Biochemist: Which surface does the binder cover on this DinB family protein from Bacteroidota?

The target is MTLEQIMVKMTFDRWNALMKQFNTVLESLSDEQLQQEISPGRNRGIYLLGHLTAVHDSMIPLLDLGEKLYPEMEETFLRQPDRAAAQMPSAETLRHAWQQVSAVLDGHFAQMQPSDWFLKHTAVSTEDFANEPYRNKLNIIVTRASHLAYHLGQFILIR

The starting minibinder is QSKKIKIYKDFFALFIDTFVMEMSTFFYAIKKKNKKKKDDDEEIEELFKEFKELFKKVLKPDNEEEIIEAIEEFMELMNEFDDYIE

Predicted complex (target, then binder):
């Protein structure tokens, strides 16, 4: 196994483990439980699900893999805090969006070669990448795994 | 080559920093949900020391094969951790 291959494997072993743990927790929660705050005065589970969905959806263009599936989710779940929007999508709608974004990303990941992950992502210029070559597509997975783990910790608190 | 090794080491240093923060957040959330005793805090801290020592093994070698072997040890410890928290 080459150094590129093992670095990609290490990163995706972590990503896949976190996704499995999150999906297990999500599947254990009723729609009613998703309406609960993780603790008093904090975000609701349904907002966090929408937030994670929108963040992962943003990886599609960030990795140069196409357009977002749900660009309409950006305002509510990336630009506004919980309870700022007049209406929330249903738990059923958000679970479906989460599943669709996750499946599209998995499909792309399965077709990528190890060397693809060391190309620049779309949010870094060619000039900056020449000076900072660690700002590659694999770095996006590492940072989003960290983001997923953070919110999984909040999700576990839902009763 | 030396330049290639440096690029991969710089990326892995970022991975280490990100992963340590990720694990700290995750362990804290699991502990808080399970309301575990103070003794569990010491066990978790010891596990982080073990990961940090293993991270140093990955950054120390200056050849690709030794780096790969150290990463393999790290991945094995990660799998044991994942089994522990299930």
């Amino acid at each position: 196994m080459t150094l590129e291959q093992i670095m990609v494997k290490m990163t995706f072993d972590r990503w896949n483990a976190l996704m499995k743990q999150f999906n297990t927790v999500l599947e254990s929660l009723s729609d009613e439980q998703l309406q609960q705050e993780i603790s008093p005065g904090r975000n609701r589970g349904i907002y966090l699900l929408g937030h994670l969905t929108a963040v992962h959806d943003s990886m599609i263009p960030l990795l140069d893999l196409g357009e977002k599936l749900y660009p309409e989710m950006e305002e509510t779940f990336l630009r506004q805090p919980d309870r700022a929007a007049a209406q929330m999508p249903s738990a059923e709608t958000l679970r479906h969006a989460w599943q669709q974004v996750s499946a599209v990303l998995d499909g792309h990941f399965a077709q990528m070669q190890p060397s693809d992950w060391f190309l620049k992502h779309t949010a870094v210029s060619t000039e900056d990448f020449a000076n900072e070559p660690y700002r590659n597509k694999l770095n996006i997975i590492v940072t989003r795994a960290s983001h997923l783990a953070y919110h999984l910790g909040q999700f576990i608190l839902i009763r | 080559q030396s330049k290639k090794i440096k690029i991969y080491k710089d990326f892995f240093a970022l991975f280490i920093d990100t992963f340590v923060m990720e694990m700290s957040t995750f362990f804290y959330a699991i502990k808080k949900k399970n309301k575990k005793k103070k003794d569990d805090d010491e066990e978790i801290e010891e596990l982080f020391k073990e990961f940090k020592e293993l991270f140093k093994k990955v950054l120390k070698p200056d050849n690709e094969e030794e780096i790969i072997e150290a990463i393999e040890e790290f991945m094995e410890l990660m799998n044991e951790f994942d089994d522990y928290i299930e």

Structural biologist: Mainly two helical stretches of the target, L3 to Q21 and L138 to L157, against which the binder lays its first and third helices. Nothing here is measured: structures and outcomes alike come from prediction.

Biochemist: The first step is I68V, in the binder's third helix, where isoleucine touches target L3 and I6. Does it weaken or strengthen the predicted association?

Structural biologist: Neither, so I68 stays. Valine reaches both residues, suggesting the extra carbon is dispensable.

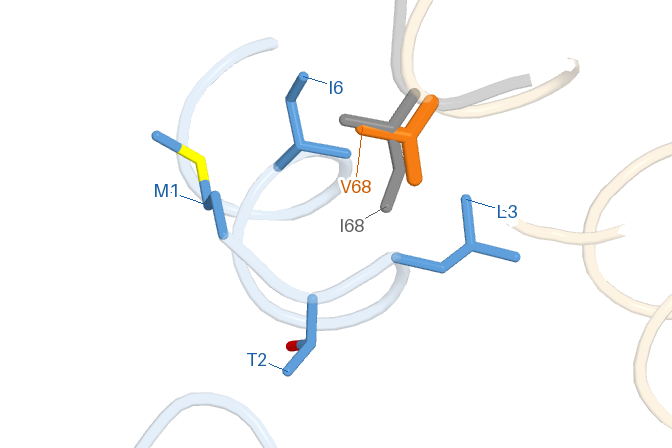
Binder I68V appears beside target L3 and I6, with the old side chain gray, the new one orange and target residues blue. Only one of the repeated predictions is pictured each time, with dashes for its possible hydrogen bonds; the discussion ignores those that don't recur across predictions.

Biochemist: Binder F15, in the first helix, rests on target M10, T11 and V142. Suppose F15Y were present. Would we expect a poorer binder?

Structural biologist: Yes, a poorer one, with no reliable placement on the target. The added hydroxyl may be buried without a hydrogen-bonding partner. We keep F15.

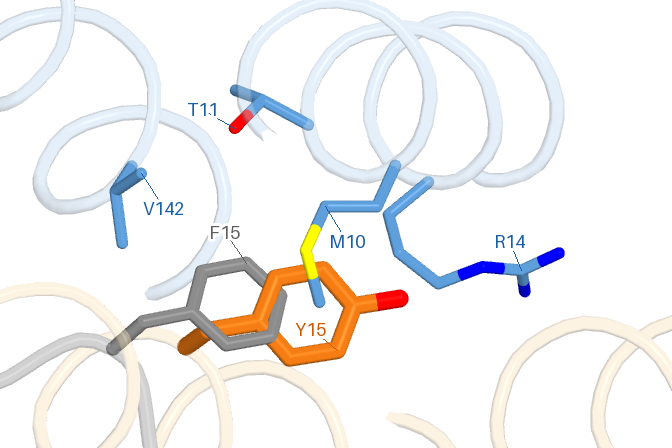
Binder F15Y is shown with target M10, T11, R14 and V142.

Biochemist: Binder F11 contacts target M7, L138, N139 and V142, while binder E64 meets target L3 and binder I85 grazes target Q21. Predicted verdict on F11T+E64K+I85A?

Structural biologist: Highly detrimental, and no dependable complex emerges. Losing the ring's nonpolar surface is a plausible cause, but three mutations share the blame. None is kept.

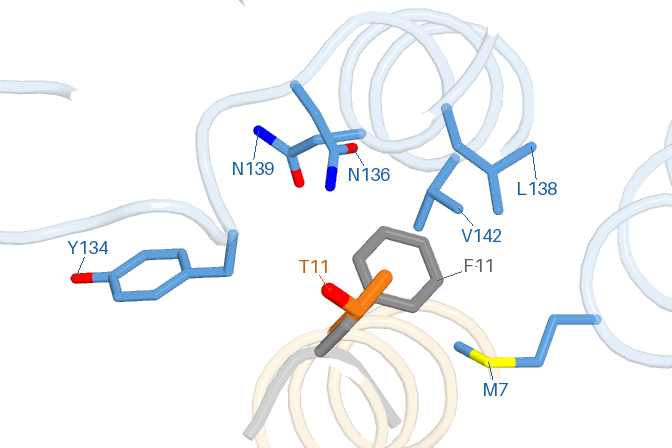
Binder F11T is drawn among target M7, L138, N139 and V142.

Biochemist: Is F11R alone, replacing that same ring, bad news for predicted binding?

Structural biologist: Yes, bad news, and the binder's position becomes uncertain. A charge probably sits poorly among target M7, L138 and V142, so F11 remains.

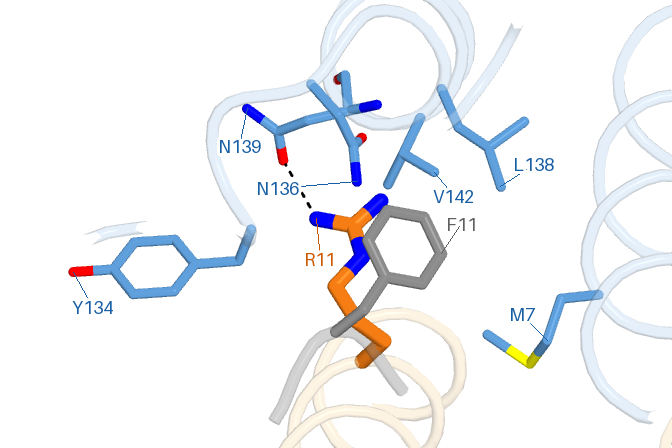
Target M7, L138, N139 and V142 surround binder F11R.

Biochemist: T18, in the binder's first helix, touches target V142 and S146. Is it true that T18H is predicted to bind more poorly than the parent sequence?

Structural biologist: No, it is predicted to bind far more strongly, and it joins the parent sequence. Histidine touches target V142 and T143 and hydrogen-bonds to S146. Binder E22 also gains hydrogen bonds to S146, and binder I67 reaches target L3. The imidazole seems to suit this partly polar patch by combining a flat packing face with hydrogen-bonding nitrogens.

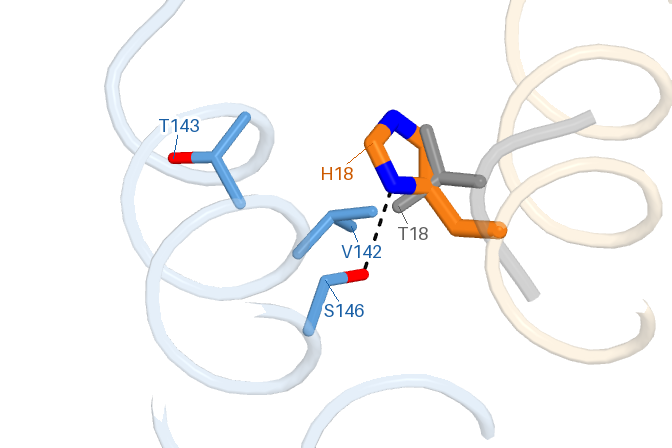
Binder T18H is shown against target V142, T143 and S146.

Biochemist: Binder E22 now forms a salt bridge with target R14, hydrogen-bonds to S146 and touches A149. Does E22Q weaken or strengthen the modelled association?

Structural biologist: It strengthens it, and is carried forward. Glutamine hydrogen-bonds to target R14 and S146 and still contacts A149, though the bond to the S146 backbone goes. A neutral amide may cost less to bury than a carboxylate, outweighing the lost salt bridge.

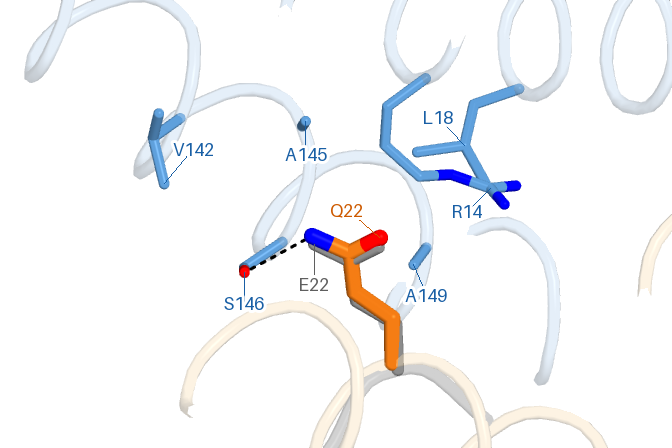
Binder E22Q appears with target R14, S146 and A149.

Biochemist: Binder F15 now also touches target R14. Binder K32 lies against target L157, and binder E64 hydrogen-bonds to the backbone of target L3. With F15L+K32R+E64F, would we expect a poorer binder?

Structural biologist: Yes, much poorer, with no trustworthy arrangement of the complex. Leucine may underfill the ring's space, and phenylalanine cannot make glutamate's hydrogen bond, but the effects cannot be separated. The parent sequence stands.

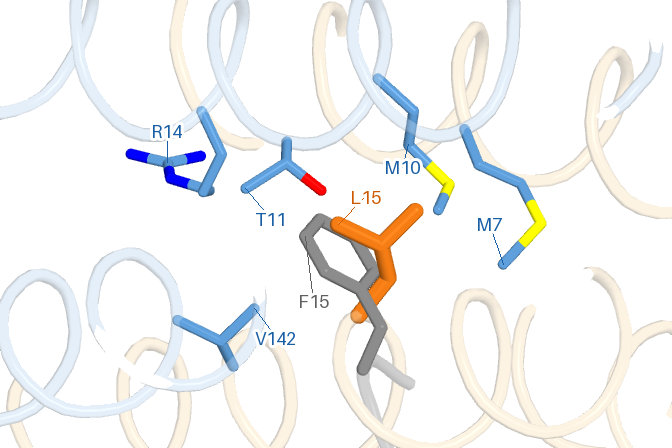
Binder F15L, laid onto the earlier design's pose, is shown near target M10, T11, R14 and V142.

Biochemist: Next is F15Y+Q22Y+I71V. It alters that same ring, the amide bonded to target R14 and S146, and an isoleucine on target I6 and M10. Predicted verdict?

Structural biologist: Strongly detrimental, so it is dropped. Binder Y15 loses target T11 and R14. Binder Y22 lies on target R14, L18 and A149 without either hydrogen bond, while V71 retains its contacts. Binder Y8 also loses target E4 and F118. F15Y was already unfavorable alone, and the missing bonds may add to that.

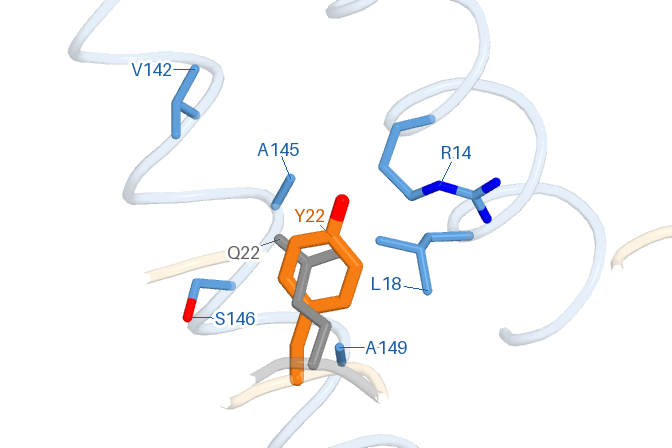
Binder Q22Y is drawn with target R14, L18, S146 and A149.

Biochemist: L14, in the binder's first helix, only brushes target Y134 and N139. Is L14N bad news for computed binding?

Structural biologist: No, neither good nor bad, and L14 stays. Asparagine hydrogen-bonds to target N139, but at the interface's edge that bond may merely replace one with water.

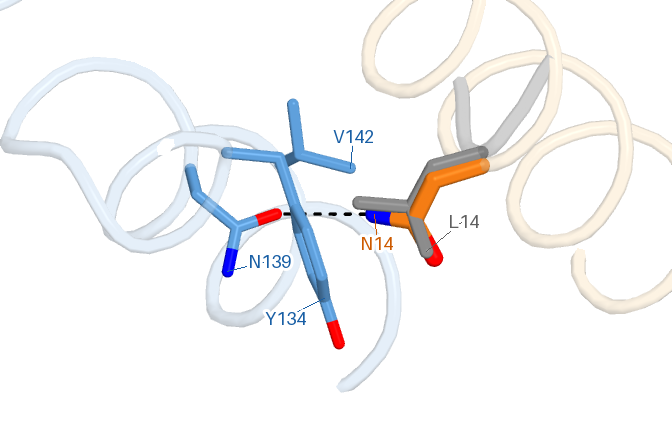
Binder L14N sits beside target Y134, N139 and V142.

Biochemist: F74, in the binder's third helix, contacts target M10. Is it true that F74Y is predicted to bind more poorly than the parent sequence?

Structural biologist: Yes, far more poorly, so it is discarded. Tyrosine still touches target M10, but binder F15 loses target T11, and hydrogen bonds vanish from binder Q22 to target R14 and from binder D82 to target Q21. Accommodating the hydroxyl perhaps shifts the helices.

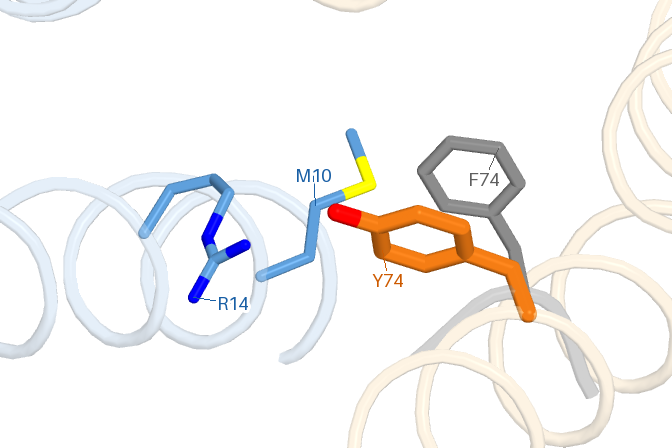
Binder F74Y is shown near target M10 and R14.

Biochemist: L14T+Q22I+E64V replaces the binder's edge leucine, its amide bonded to target R14 and S146, and its glutamate at target L3. Does it weaken or strengthen the predicted association?

Structural biologist: It weakens it greatly, leaving no convincing binding mode, and is set aside. Neither isoleucine nor valine can supply the old side-chain hydrogen bonds, a possible explanation, though no mutation is isolated.

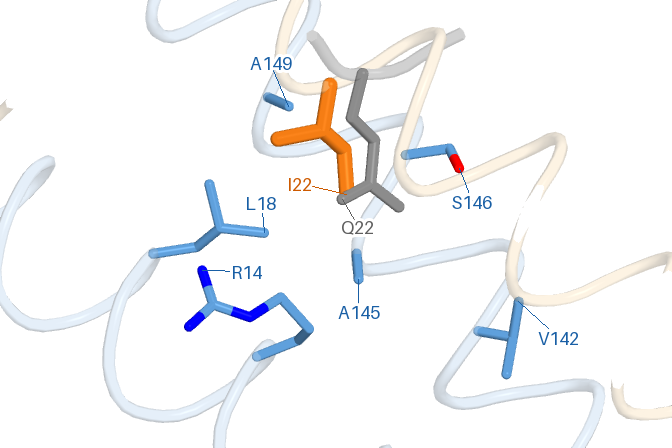
Binder Q22I appears with target R14, S146 and A149.

Biochemist: Binder K33 touches target I156 and hydrogen-bonds to its backbone, close to target R159. E45, in the binder's second helix, has no lasting target contact, and I85 skims target Q21. Suppose K33A+E45N+I85A were present. Would we expect a poorer binder?

Structural biologist: No, a better one, and all three enter the parent sequence. A33 still touches target I156, and binder K35 takes over the backbone bond. N45 stays clear of the target and A85 hardly meets it. Binder T25 loses target Y150, and D82 its bond to target Q21. Less repulsion from R159 could explain the gain, but no single mutation can be credited.

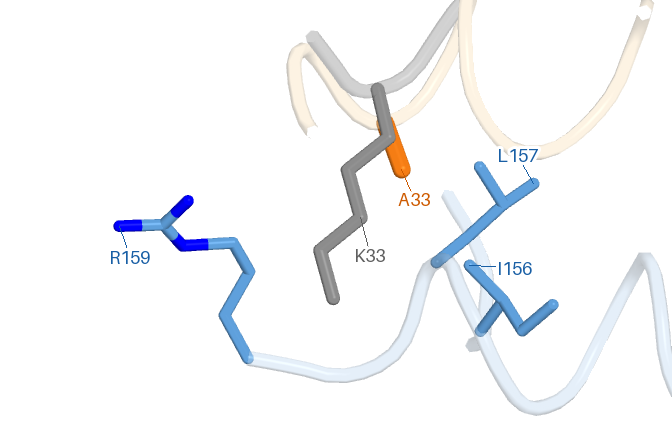
Binder K33A is drawn beside target I156, L157 and R159.

Biochemist: Back to binder I68, on target L3 and I6. Predicted verdict on I68F?

Structural biologist: Severely detrimental, with no credible docked structure, so I68 stays. Since valine was tolerated, the ring is probably too bulky here.

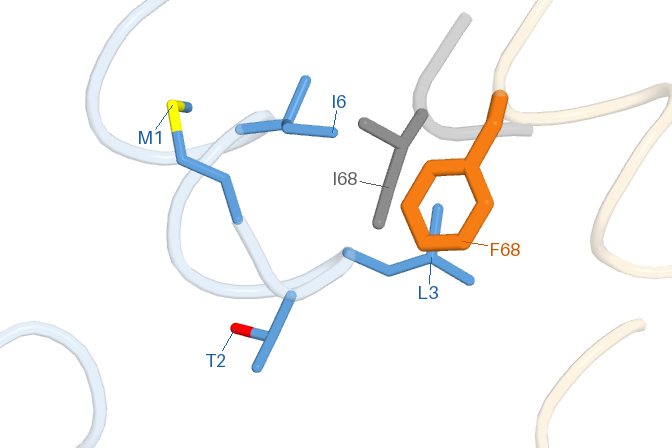
Binder I68F is shown with target L3 and I6.

Biochemist: Y8, in the binder's first helix, contacts target L3, E4, M7 and F118 and hydrogen-bonds to E4. Is Y8K bad news for predicted binding?

Structural biologist: Yes, very bad news, and the binder has no well-defined position. Lysine might pair with target E4, but presumably cannot replace the ring's broad packing. We retain Y8.

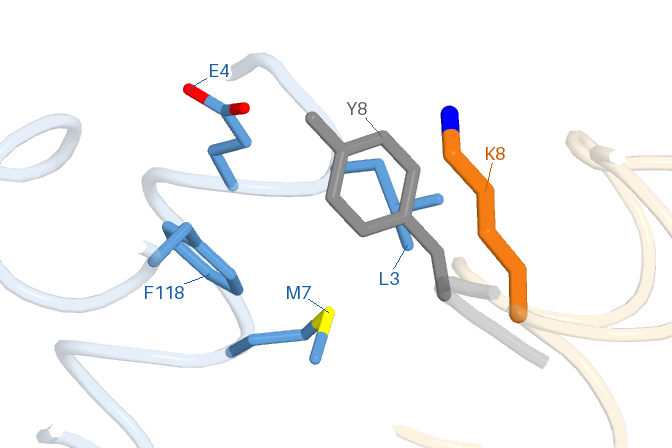
Target L3, E4, M7 and F118 surround binder Y8K.

Biochemist: Binder F11 still lies on target M7, L138, N139 and V142. Is F11L predicted to bind more poorly than the parent sequence?

Structural biologist: No, predicted binding is comparable, and F11 stays. Leucine trades target V142 for F118, while binder L14 picks up V142. Given the arginine result, nonpolar bulk appears to matter more than aromaticity.

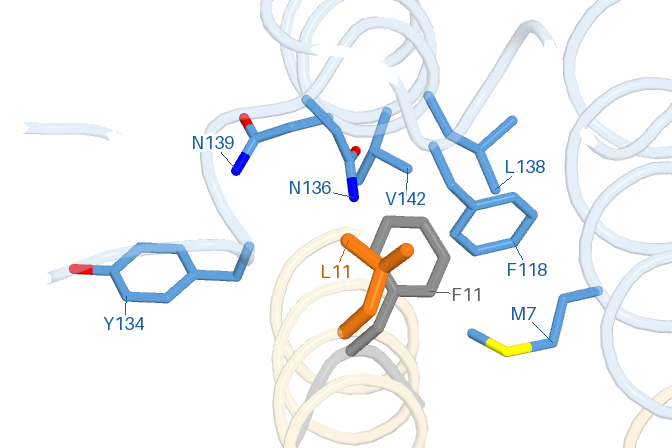
Binder F11L appears among target M7, F118, L138, N139 and V142.

Biochemist: Which design is best overall?

Structural biologist: The one carrying T18H+E22Q+K33A+E45N+I85A, predicted to bind far better than the start, with a confidently modelled interface.

Its sequence is QSKKIKIYKDFFALFIDHFVMQMSTFFYAIKKANKKKKDDDEEINELFKEFKELFKKVLKPDNEEEIIEAIEEFMELMNEFDDYAE

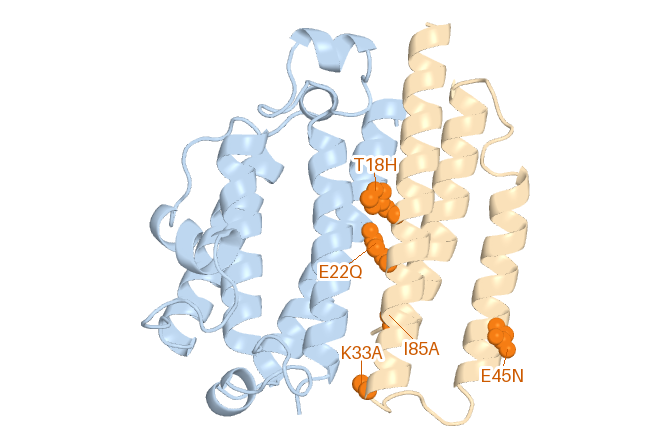
The final complex shows the target in pale blue, the binder in pale orange and side chains that differ from the start as orange spheres.

Biochemist: So what does this target want from a binder?

Structural biologist: The predictions favor nonpolar cover for target L3, I6, M7, M10 and V142. On the binder, that means tyrosine at 8, phenylalanine or leucine at 11, phenylalanine at 15 and 74, and isoleucine or valine at 68. Beside this patch, they favor neutral hydrogen-bonding side chains: histidine at 18 for target S146, and glutamine at 22 for target R14 and S146. Alanine at 33, near target R159, is favored only as part of a combination.

They disfavor positive charges at 8 and 11, added hydroxyls at 15 and 74, and a large ring at 68. Tyrosine or isoleucine at 22 and replacements for E64 also look risky, though those appear only alongside other mutations.